User: The target is a serine threonine-protein kinase from leotiomyceta, and the binder is an antibody Fv, with each chain numbered sequentially.
Target: MAFLGALESALAHLHNLGLAHNDLNPANILISETGMPVLIDFDSCRPIGQRLLHSRGTPGWTDESDSWDTSEIRHDTFAIEKIRGWLDEQLKVVGPTL
Starting design, VH and VL: VH: QVQLVQSGAEVKKPGSSVKVSCKASGGTLSAYPVSWVRQAPGQGLEWMGWIMPVLGMINYAQKFQGRVIITADESSNTAYMELNSLKSEDTAVYYCAKPSPNSQGLYSLQDLPIFAIWGQGTMVTVSS VL: DIVLTQTPLSLPVSLGDQASISCRSSQSLLHSNGNSYLHWYLQKPGQSPKLLIYKASNRASGVPDRFSGSGSGTDFTLKISRVEAEDLGVYFCSQSFDYSPVTFGAGTKLELK

Modelled complex:
């Protein structure tokens, strides 16, 4: 869907700047009246590789096997796949054949 | 300030269908879900389903699956709820409802099913 | 579906009284993001429902500060510190924990003694 593509592009831009968000979940994503995602709550955002002192992400949106020692791109990519699955559950409840 | 204005009251026979409209003013329908909630006389509120065109999401409560069709026409800024095979127990006021944006006109993805704005209601009476 | 149980179903009051309404959920409404997805609506006679409280304790825009919500997980309370005539009507709790289906409590009628 176009929304997820736009969200992935925003994260790719952040990652190209050498930063990871580290706390992606649906509460930290807003949507504009034109359907565009807006990332918020950058309190956990750190340069990739830098130690995370106070942030562990949000339970349910993190890989529990991850140590969460440092700011990492994989924290954001894991969260995006969880968000995709969460949105897909809404389509399955409606009952369309995919 | 978005307002939701619904179509007028209807009297229907059992076995027929009804299509209620809900027109948004002051915003667009595509950026938020429009939910449909009904209330039988003297009874509580019952969620029927919702549509959010920008995410391609349509969701129906299990009780209404197969009888309800929720659609949106973005060009007229109007959502519709059609209920088929009407029975006397479908006599109710039908409401549309939506979330409210923040001060910047943005909607929290997690908070979309919170009904901040309601239409005035449409009475549908099913009688033989 | 998540069942919400409201108590009491009818609450007679005098104007100026404090009122307290309970909503109990069949399962936890505490989301992993730290919010409890329990909301309160007031339906005045002859009117559409109006959002009062969202996510357990947040007052909706324009709602007087005499309304307060509390609770987390399964047990929630709406309080009115000083009941006014405009507060009379039916109060519904509602949950949006799994996004959908949205469910409602049976309602609590706040009425004059």
């Amino acid at each position: 869907m176009a929304f997820l593509g736009a969200l992935e592009s925003a994260l790719a831009h952040l990652h190209n700047l050498g930063l990871a968000h580290n706390d992606l979940n649906p509460a930290n994503i807003l949507i504009s009246e034109t359907g565009m995602p807006v990332l918020i709550d950058f309190d956990s955002c750190r340069p990739i590789g830098q130690r995370l002192l106070h942030s562990r992400g949000t339970p349910g949106w993190t890989d529990e096997s991850d140590s969460w020692d440092t700011s990492e791109i994989r924290h954001d990519t894991f969260a995006i796949e969880k968000i995709r699955g969460w949105l897909d559950e809404q389509l399955k409840v409606v009952g369309p054949t995919l | 300030q978005v307002q939701l204005v619904q179509s007028g009251a209807e009297v229907k026979k059992p076995g027929s269908s009804v299509k209620v409209s809900c027109k948004a003013s002051g915003g667009t329908l595509s950026a938020y879900p429009v939910s449909w909630v009904r209330q039988a006389p003297g009874q509580g509120l019952e969620w029927m389903g919702w549509i959010m065109p920008v995410l391609g999401m349509i969701n129906y409560a299990q009780k209404f699956q197969g009888r309800v069709i929720i659609t949106a026409d973005e060009s007229s800024n109007t959502a519709y709820m059609e209920l088929n095979s009407l029975k006397s127990e479908d006599t109710a006021v039908y409401y549309c409802a939506k979330p409210s944006p923040n001060s910047q006109g943005l909607y929290s993805l997690q908070d979309l099913p919170i009904f901040a704005i309601w239409g005035q209601g449409t009475m549908v009476t099913v009688s033989s | 579906d998540i069942v919400l149980t409201q108590t009491p179903l009818s609450l007679p009051v005098s104007l100026g009284d404090q009122a307290s309404i309970s909503c109990r959920s069949s399962q936890s409404l505490l989301h992993s993001n730290g919010n409890s997805y329990l909301h309160w609506y007031l339906q005045k006679p002859g009117q559409s429902p109006k959002l009062l409280i969202y996510k357990a304790s947040n007052r909706a825009s324009g709602v007087p500060d005499r309304f307060s919500g509390s609770g987390s997980g399964t047990d929630f309370t709406l309080k009115i510190s000083r009941v006014e005539a405009e507060d009379l009507g039916v109060y519904f709790c509602s949950q949006s924990f799994d996004y959908s289906p949205v469910t409602f409590g049976a309602g609590t009628k706040l009425e004059l003694k």
Structures and outcomes alike are computed, not measured: binding here is a prediction read from a model's interface score. Round 1 makes one mutation in CDR-L1, VL H31Y. How does it fare?

Reply: It ranks about level with the starting design, which stays the working design. H31 only grazes the target's W61. Y31 rests against A27 and hydrogen-bonds to W61, as a larger side chain with a hydroxyl can. The added contacts bring no predicted gain, and nothing in them says why.

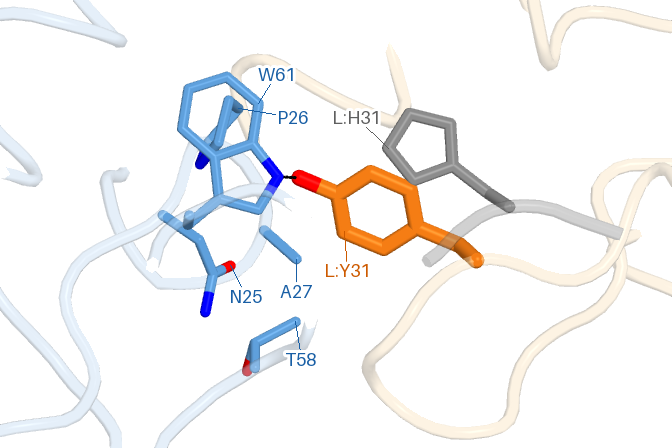
VL H31Y, with the old side chain gray, the new one orange and the target's N25, P26, A27, T58 and W61 blue. Here and below, any dashes link polar atoms that lie close in one sampled model; the text goes by what most predictions agree on, which may be fewer bonds.

User: Round 2 pairs VL H31Y with VL Y99V in CDR-L3. What happens to the ranking?

Reply: It hardly moves, so the starting design is still the one to beat. Y31 again hydrogen-bonds to W61 and now touches both A27 and T58. At the other site, Y99 lies against W86 and Q90 of the target, while V99 keeps only W86. VH L106 also loses its contact with V38. Gains and losses may offset each other, but the pair can't show what either mutation does alone.

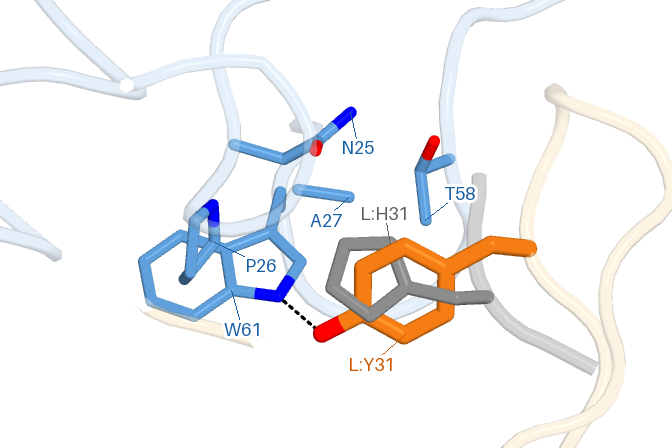
VL H31Y in the double mutant, with the old binder laid onto the new pose and the target's N25, P26, A27, T58 and W61 shown.

User: Round 3 turns to the heavy chain, with VH A31H in CDR-H1 and VH L106I in CDR-H3. Where does that land?

Reply: Far worse than the working design, so neither mutation is kept. Before the change, A31 sits against E33, and L106 is buried among L30, S32 and V38 on the target's strands. Afterwards the model doesn't settle on a pose it trusts, so the new contacts can't be read. The pair alone doesn't reveal which mutation does the damage.

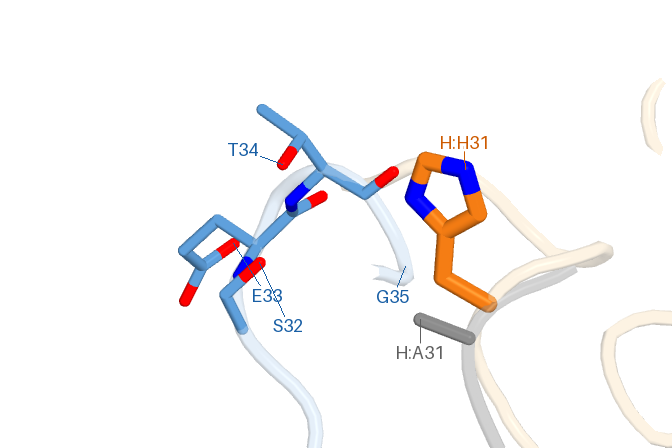
VH A31H beside the target's S32, E33, T34 and G35.

User: Round 4 combines VH L109V in CDR-H3 with VL S32R in CDR-L1. Stronger or weaker?

Reply: Weaker, by prediction, and the working design is unchanged. L109 fills a greasy spot formed by P26, I29 and W86, and its backbone pairs with that of I29. S32 touches P59 and hydrogen-bonds to its backbone. Valine is smaller than leucine, and arginine is far bulkier than serine and charged, so either could disturb its site. With no reliable pose for the variant, the blame can't be divided.

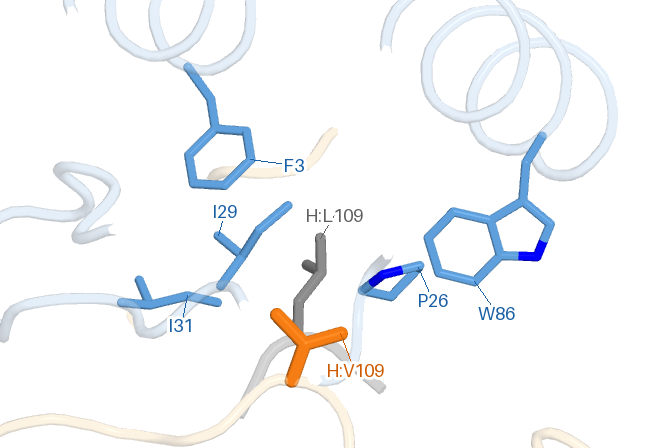
VH L109V beside the target's F3, P26, I29, I31 and W86.

User: Round 5 tests VH L106I by itself. Does it matter on its own?

Reply: Very much: this single mutation is predicted to weaken binding severely, and L106 stays. The leucine packs against L30, S32 and V38, and with isoleucine the model again finds no dependable pose. The two side chains are equally greasy and equal in size, so the likely issue is shape, since isoleucine branches closer to the backbone. This also shows that L106I is enough to account for a heavy loss like that of round 3, while A31H remains untested alone.

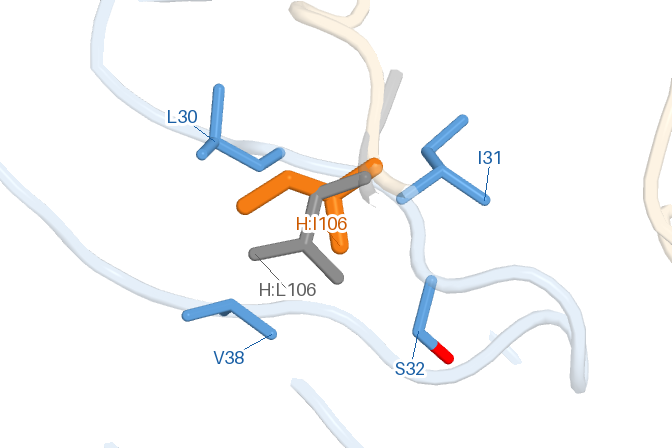
VH L106I beside the target's L30, I31, S32 and V38.

User: Round 6 goes one residue back in CDR-H3, with VH G105A. What does one extra methyl group do?

Reply: It ranks far worse, and the working design keeps its glycine. G105 makes only passing contact with I31 and E33, so little direct binding is there to lose. The inference is that this tight stretch of the loop has no room for even a small side chain. The variant's own pose is too uncertain to confirm it.

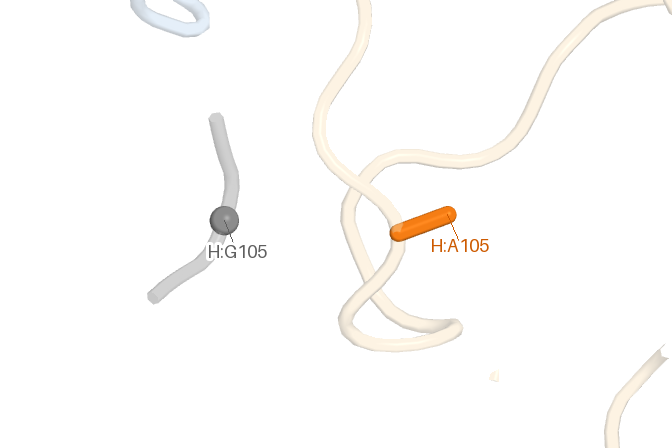
VH G105A, with the variant laid onto the earlier design's pose and no target residue close enough to be drawn.

User: Round 7 strips a hydroxyl from CDR-H3 with VH Y107F. Is it missed?

Reply: The variant is inferior by the score, so Y107 stays. Yet the listed contact is the same before and after: the residue's backbone pairs with the backbone of I31. The tyrosine hydroxyl has no recorded bond to the target, so the contacts leave this loss unexplained.

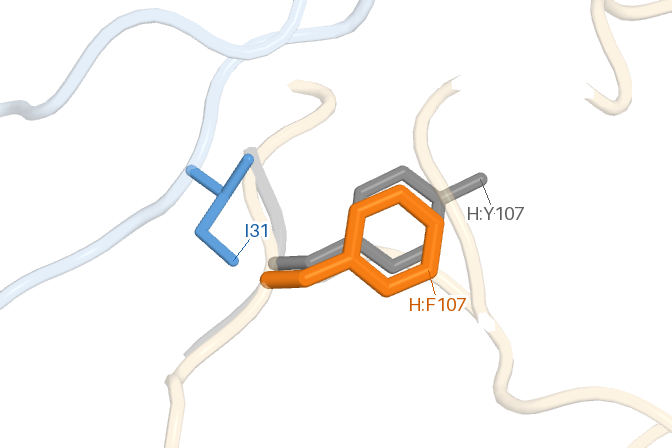
VH Y107F beside the target's I31.

User: Round 8 puts a positive charge in CDR-L1, with VL N33K. Does the target answer it?

Reply: In the modelled pose it does, but the ranking stays about where it was, and the mutation isn't carried forward. N33 only skims A27 and T58. K33 reaches the target's D23 and D41 and forms salt bridges, as opposite charges should. That attraction doesn't turn into a predicted gain.

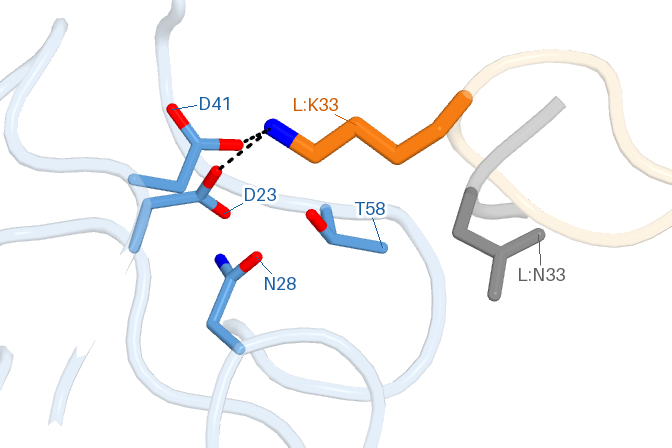
VL N33K, with the old binder laid onto the new pose and the target's D23, N28, D41 and T58 shown.

User: Round 9 makes two heavy-chain mutations, VH Y32F in CDR-H1 and VH M57S in CDR-H2. How do they do together?

Reply: Together they are predicted to bind more tightly, and the double mutant becomes the working design. M57 lies on the target's Q90. S57 instead touches L91 and hydrogen-bonds to its backbone, a fitting role for a small polar side chain. Position 32 has no steady target contact either way. In the light chain, D98 gains a hydrogen bond to Q90, while Y99 adds a backbone hydrogen bond to Q90 and packing on L91. Serine's new contacts are suggestive, but the credit belongs to the pair.

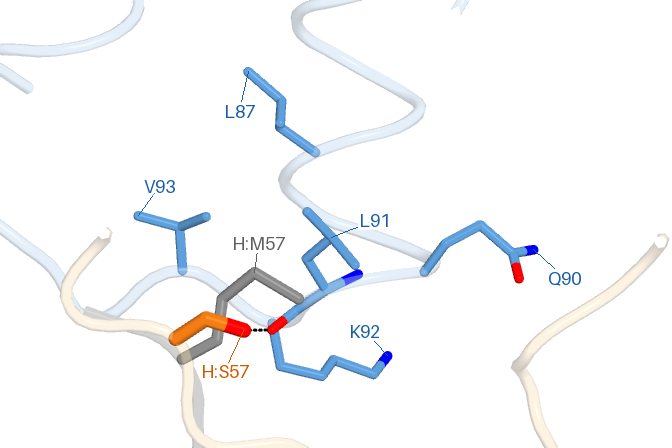
VH M57S beside the target's L87, Q90, L91, K92 and V93.

User: Round 10 starts from that design and makes VH L55Y in CDR-H2. Does a larger, aromatic residue suit the spot?

Reply: No, it ranks far worse, and L55 is retained. In the working design, L55 packs against F3 and I31. Y55 keeps F3, gives up I31, and picks up G35 along with a hydrogen bond to its backbone. VL Y99 also lets go of L91. A bulkier, more polar side chain probably fits this greasy site poorly, and the new hydrogen bond doesn't make up for it.

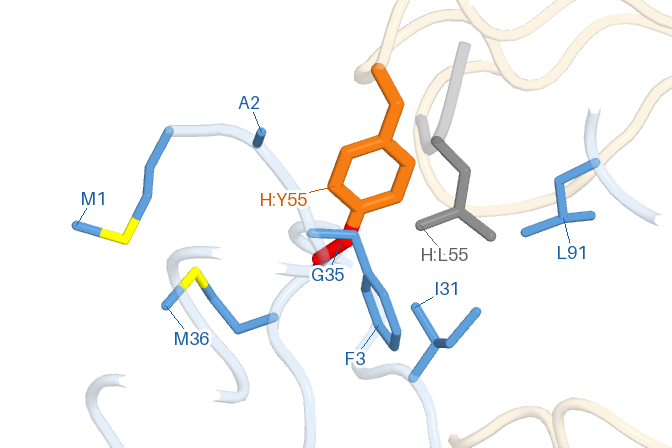
VH L55Y beside the target's M1, A2, F3, I31, G35, M36 and L91.

User: Round 11 cuts the same position back, VH L55G, and adds VL S32A in CDR-L1. What is the verdict?

Reply: Another far weaker prediction, so the working design stands. L55G removes the whole side chain that covers F3 and I31. S32A removes the hydroxyl from a residue that packs on T58 and hydrogen-bonds to it. Either loss could hurt, but the model gives no firm pose, and the two aren't separated.

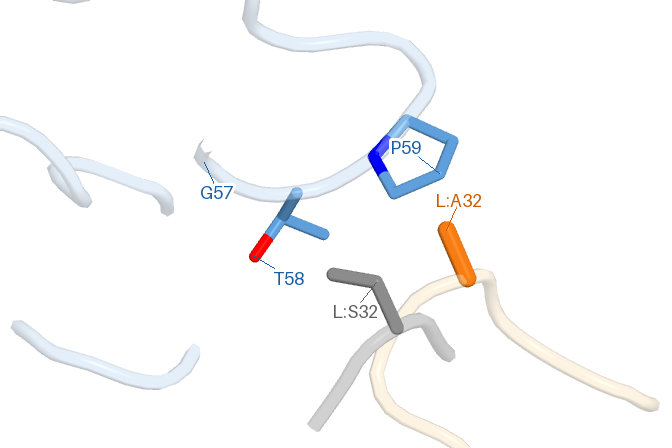
VL S32A beside the target's G57, T58 and P59.

User: Round 12 revisits CDR-L1 with a large aromatic, VL N33W. Does the extra surface help?

Reply: The ranking is essentially flat, and N33 remains. Asparagine merely brushes A27, while W33 spreads over P26, A27 and W61. Meanwhile VH L109 loses its packing on P26. One contact may simply be traded for another.

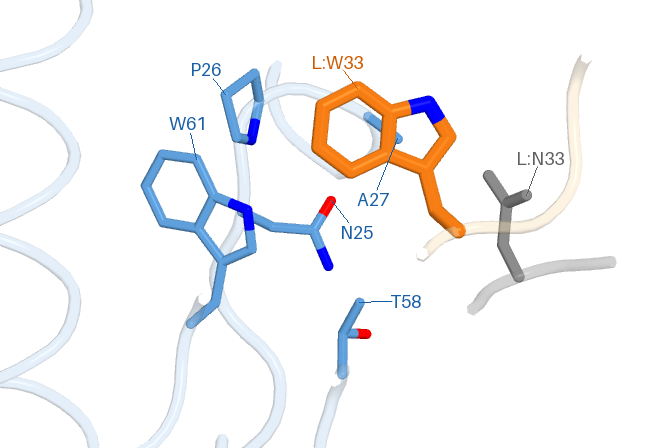
VL N33W beside the target's N25, P26, A27, T58 and W61.

User: Round 13 brings back VL H31Y, now on the round 9 design. Same result as before?

Reply: Not this time: it ranks better, and Y31 joins the working design. The contacts don't explain it. H31 hydrogen-bonds to N25 and packs on A27 and T58, whereas Y31 touches N25, P26, A27 and W61 only lightly. What can be said is that the effect depends on the background, being neutral in the starting design and favorable here.

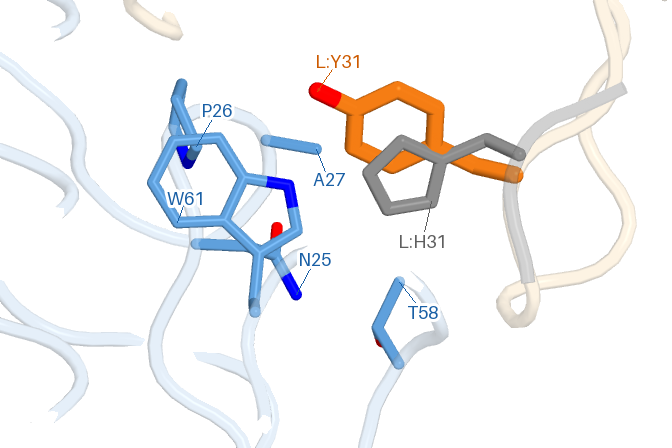
VL H31Y in the round 9 background, beside the target's N25, P26, A27, T58 and W61.

User: Round 14 likewise retries VL Y99V in CDR-L3, on this newer design. What now?

Reply: It is predicted to bind more weakly, so Y99 is kept. Here the tyrosine packs on W86, Q90 and L91, and its backbone hydrogen-bonds to Q90. V99 holds on to Q90 by packing alone. Contacts fade elsewhere too: VH M52 with I31, VH G56 with V94, and VH L112 with L91. A small, non-aromatic side chain probably covers too little of this surface, a cost that didn't show when the same mutation was paired with H31Y in round 2.

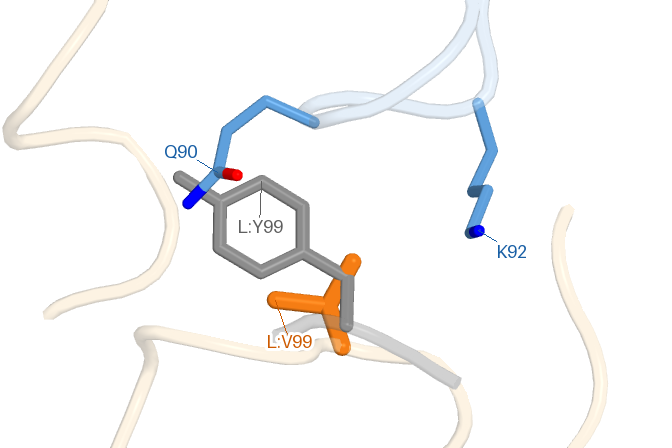
VL Y99V, with the old binder laid onto the new pose and the target's Q90 and K92 shown.

User: Round 15 returns to CDR-H3 with VH Y107I. Does isoleucine fare differently from phenylalanine?

Reply: It does: the variant is superior by the score and becomes the working design. The backbone pairing with I31 is intact, just as it was with phenylalanine. What changes is nearby, where VH F32 now packs on I31, S32 and E33. That may be the source of the gain, though why isoleucine brings it about isn't clear, and the two substitutions were tried in different backgrounds.

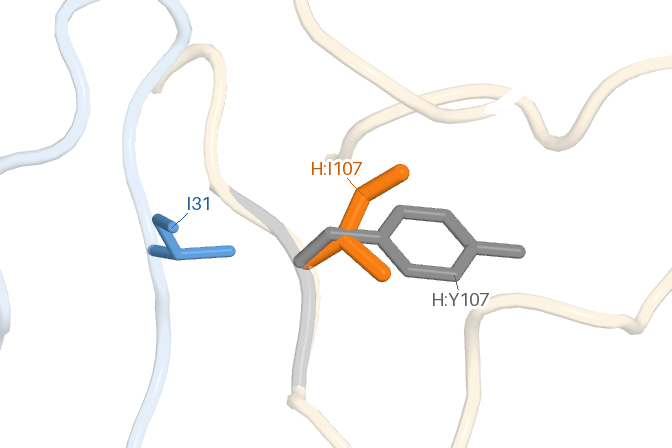
VH Y107I beside the target's I31.

User: Which design is best overall, and what does it carry?

Reply: The round 15 design is, with VH Y32F, M57S and Y107I plus VL H31Y. It ranks far better than the starting design, and the model is confident in its interface, though whether it truly binds is unknown.
Final design, VH and VL: VH: QVQLVQSGAEVKKPGSSVKVSCKASGGTLSAFPVSWVRQAPGQGLEWMGWIMPVLGSINYAQKFQGRVIITADESSNTAYMELNSLKSEDTAVYYCAKPSPNSQGLISLQDLPIFAIWGQGTMVTVSS VL: DIVLTQTPLSLPVSLGDQASISCRSSQSLLYSNGNSYLHWYLQKPGQSPKLLIYKASNRASGVPDRFSGSGSGTDFTLKISRVEAEDLGVYFCSQSFDYSPVTFGAGTKLELK

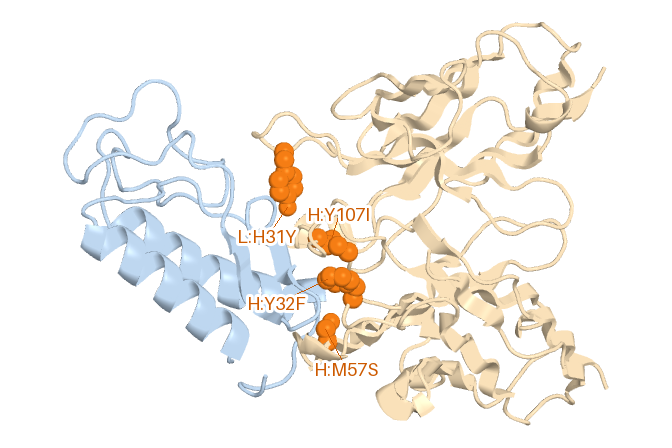
The whole final complex, with the target pale blue, the binder pale orange, and the side chains that differ from the start as orange spheres.

User: So what does this target want from a binder?

Reply: The predictions favor a greasy heavy-chain core. VH L106 should stay leucine against L30, S32 and V38, since even isoleucine is heavily penalized. VH L55 suits F3 and I31: tyrosine is much worse there, and so is glycine, though that was tested alongside VL S32A. VH L109 looks valuable among F3, P26, I29, I31 and W86, but its only test was also a paired one.

CDR-H3 also needs its backbone pairing with the target's strand. Keep G105 free of a side chain, and favor isoleucine at 107 in the final background.

Around Q90 and L91, the predictions favor a small polar residue at VH 57, with credit shared with Y32F, and an aromatic at VL 99, where valine costs binding in the improved design. VL Y31 helps only in that later setting. VL 33 is forgiving: neither a charge nor a large aromatic shifts the ranking, so extra contacts there are no promise of tighter binding.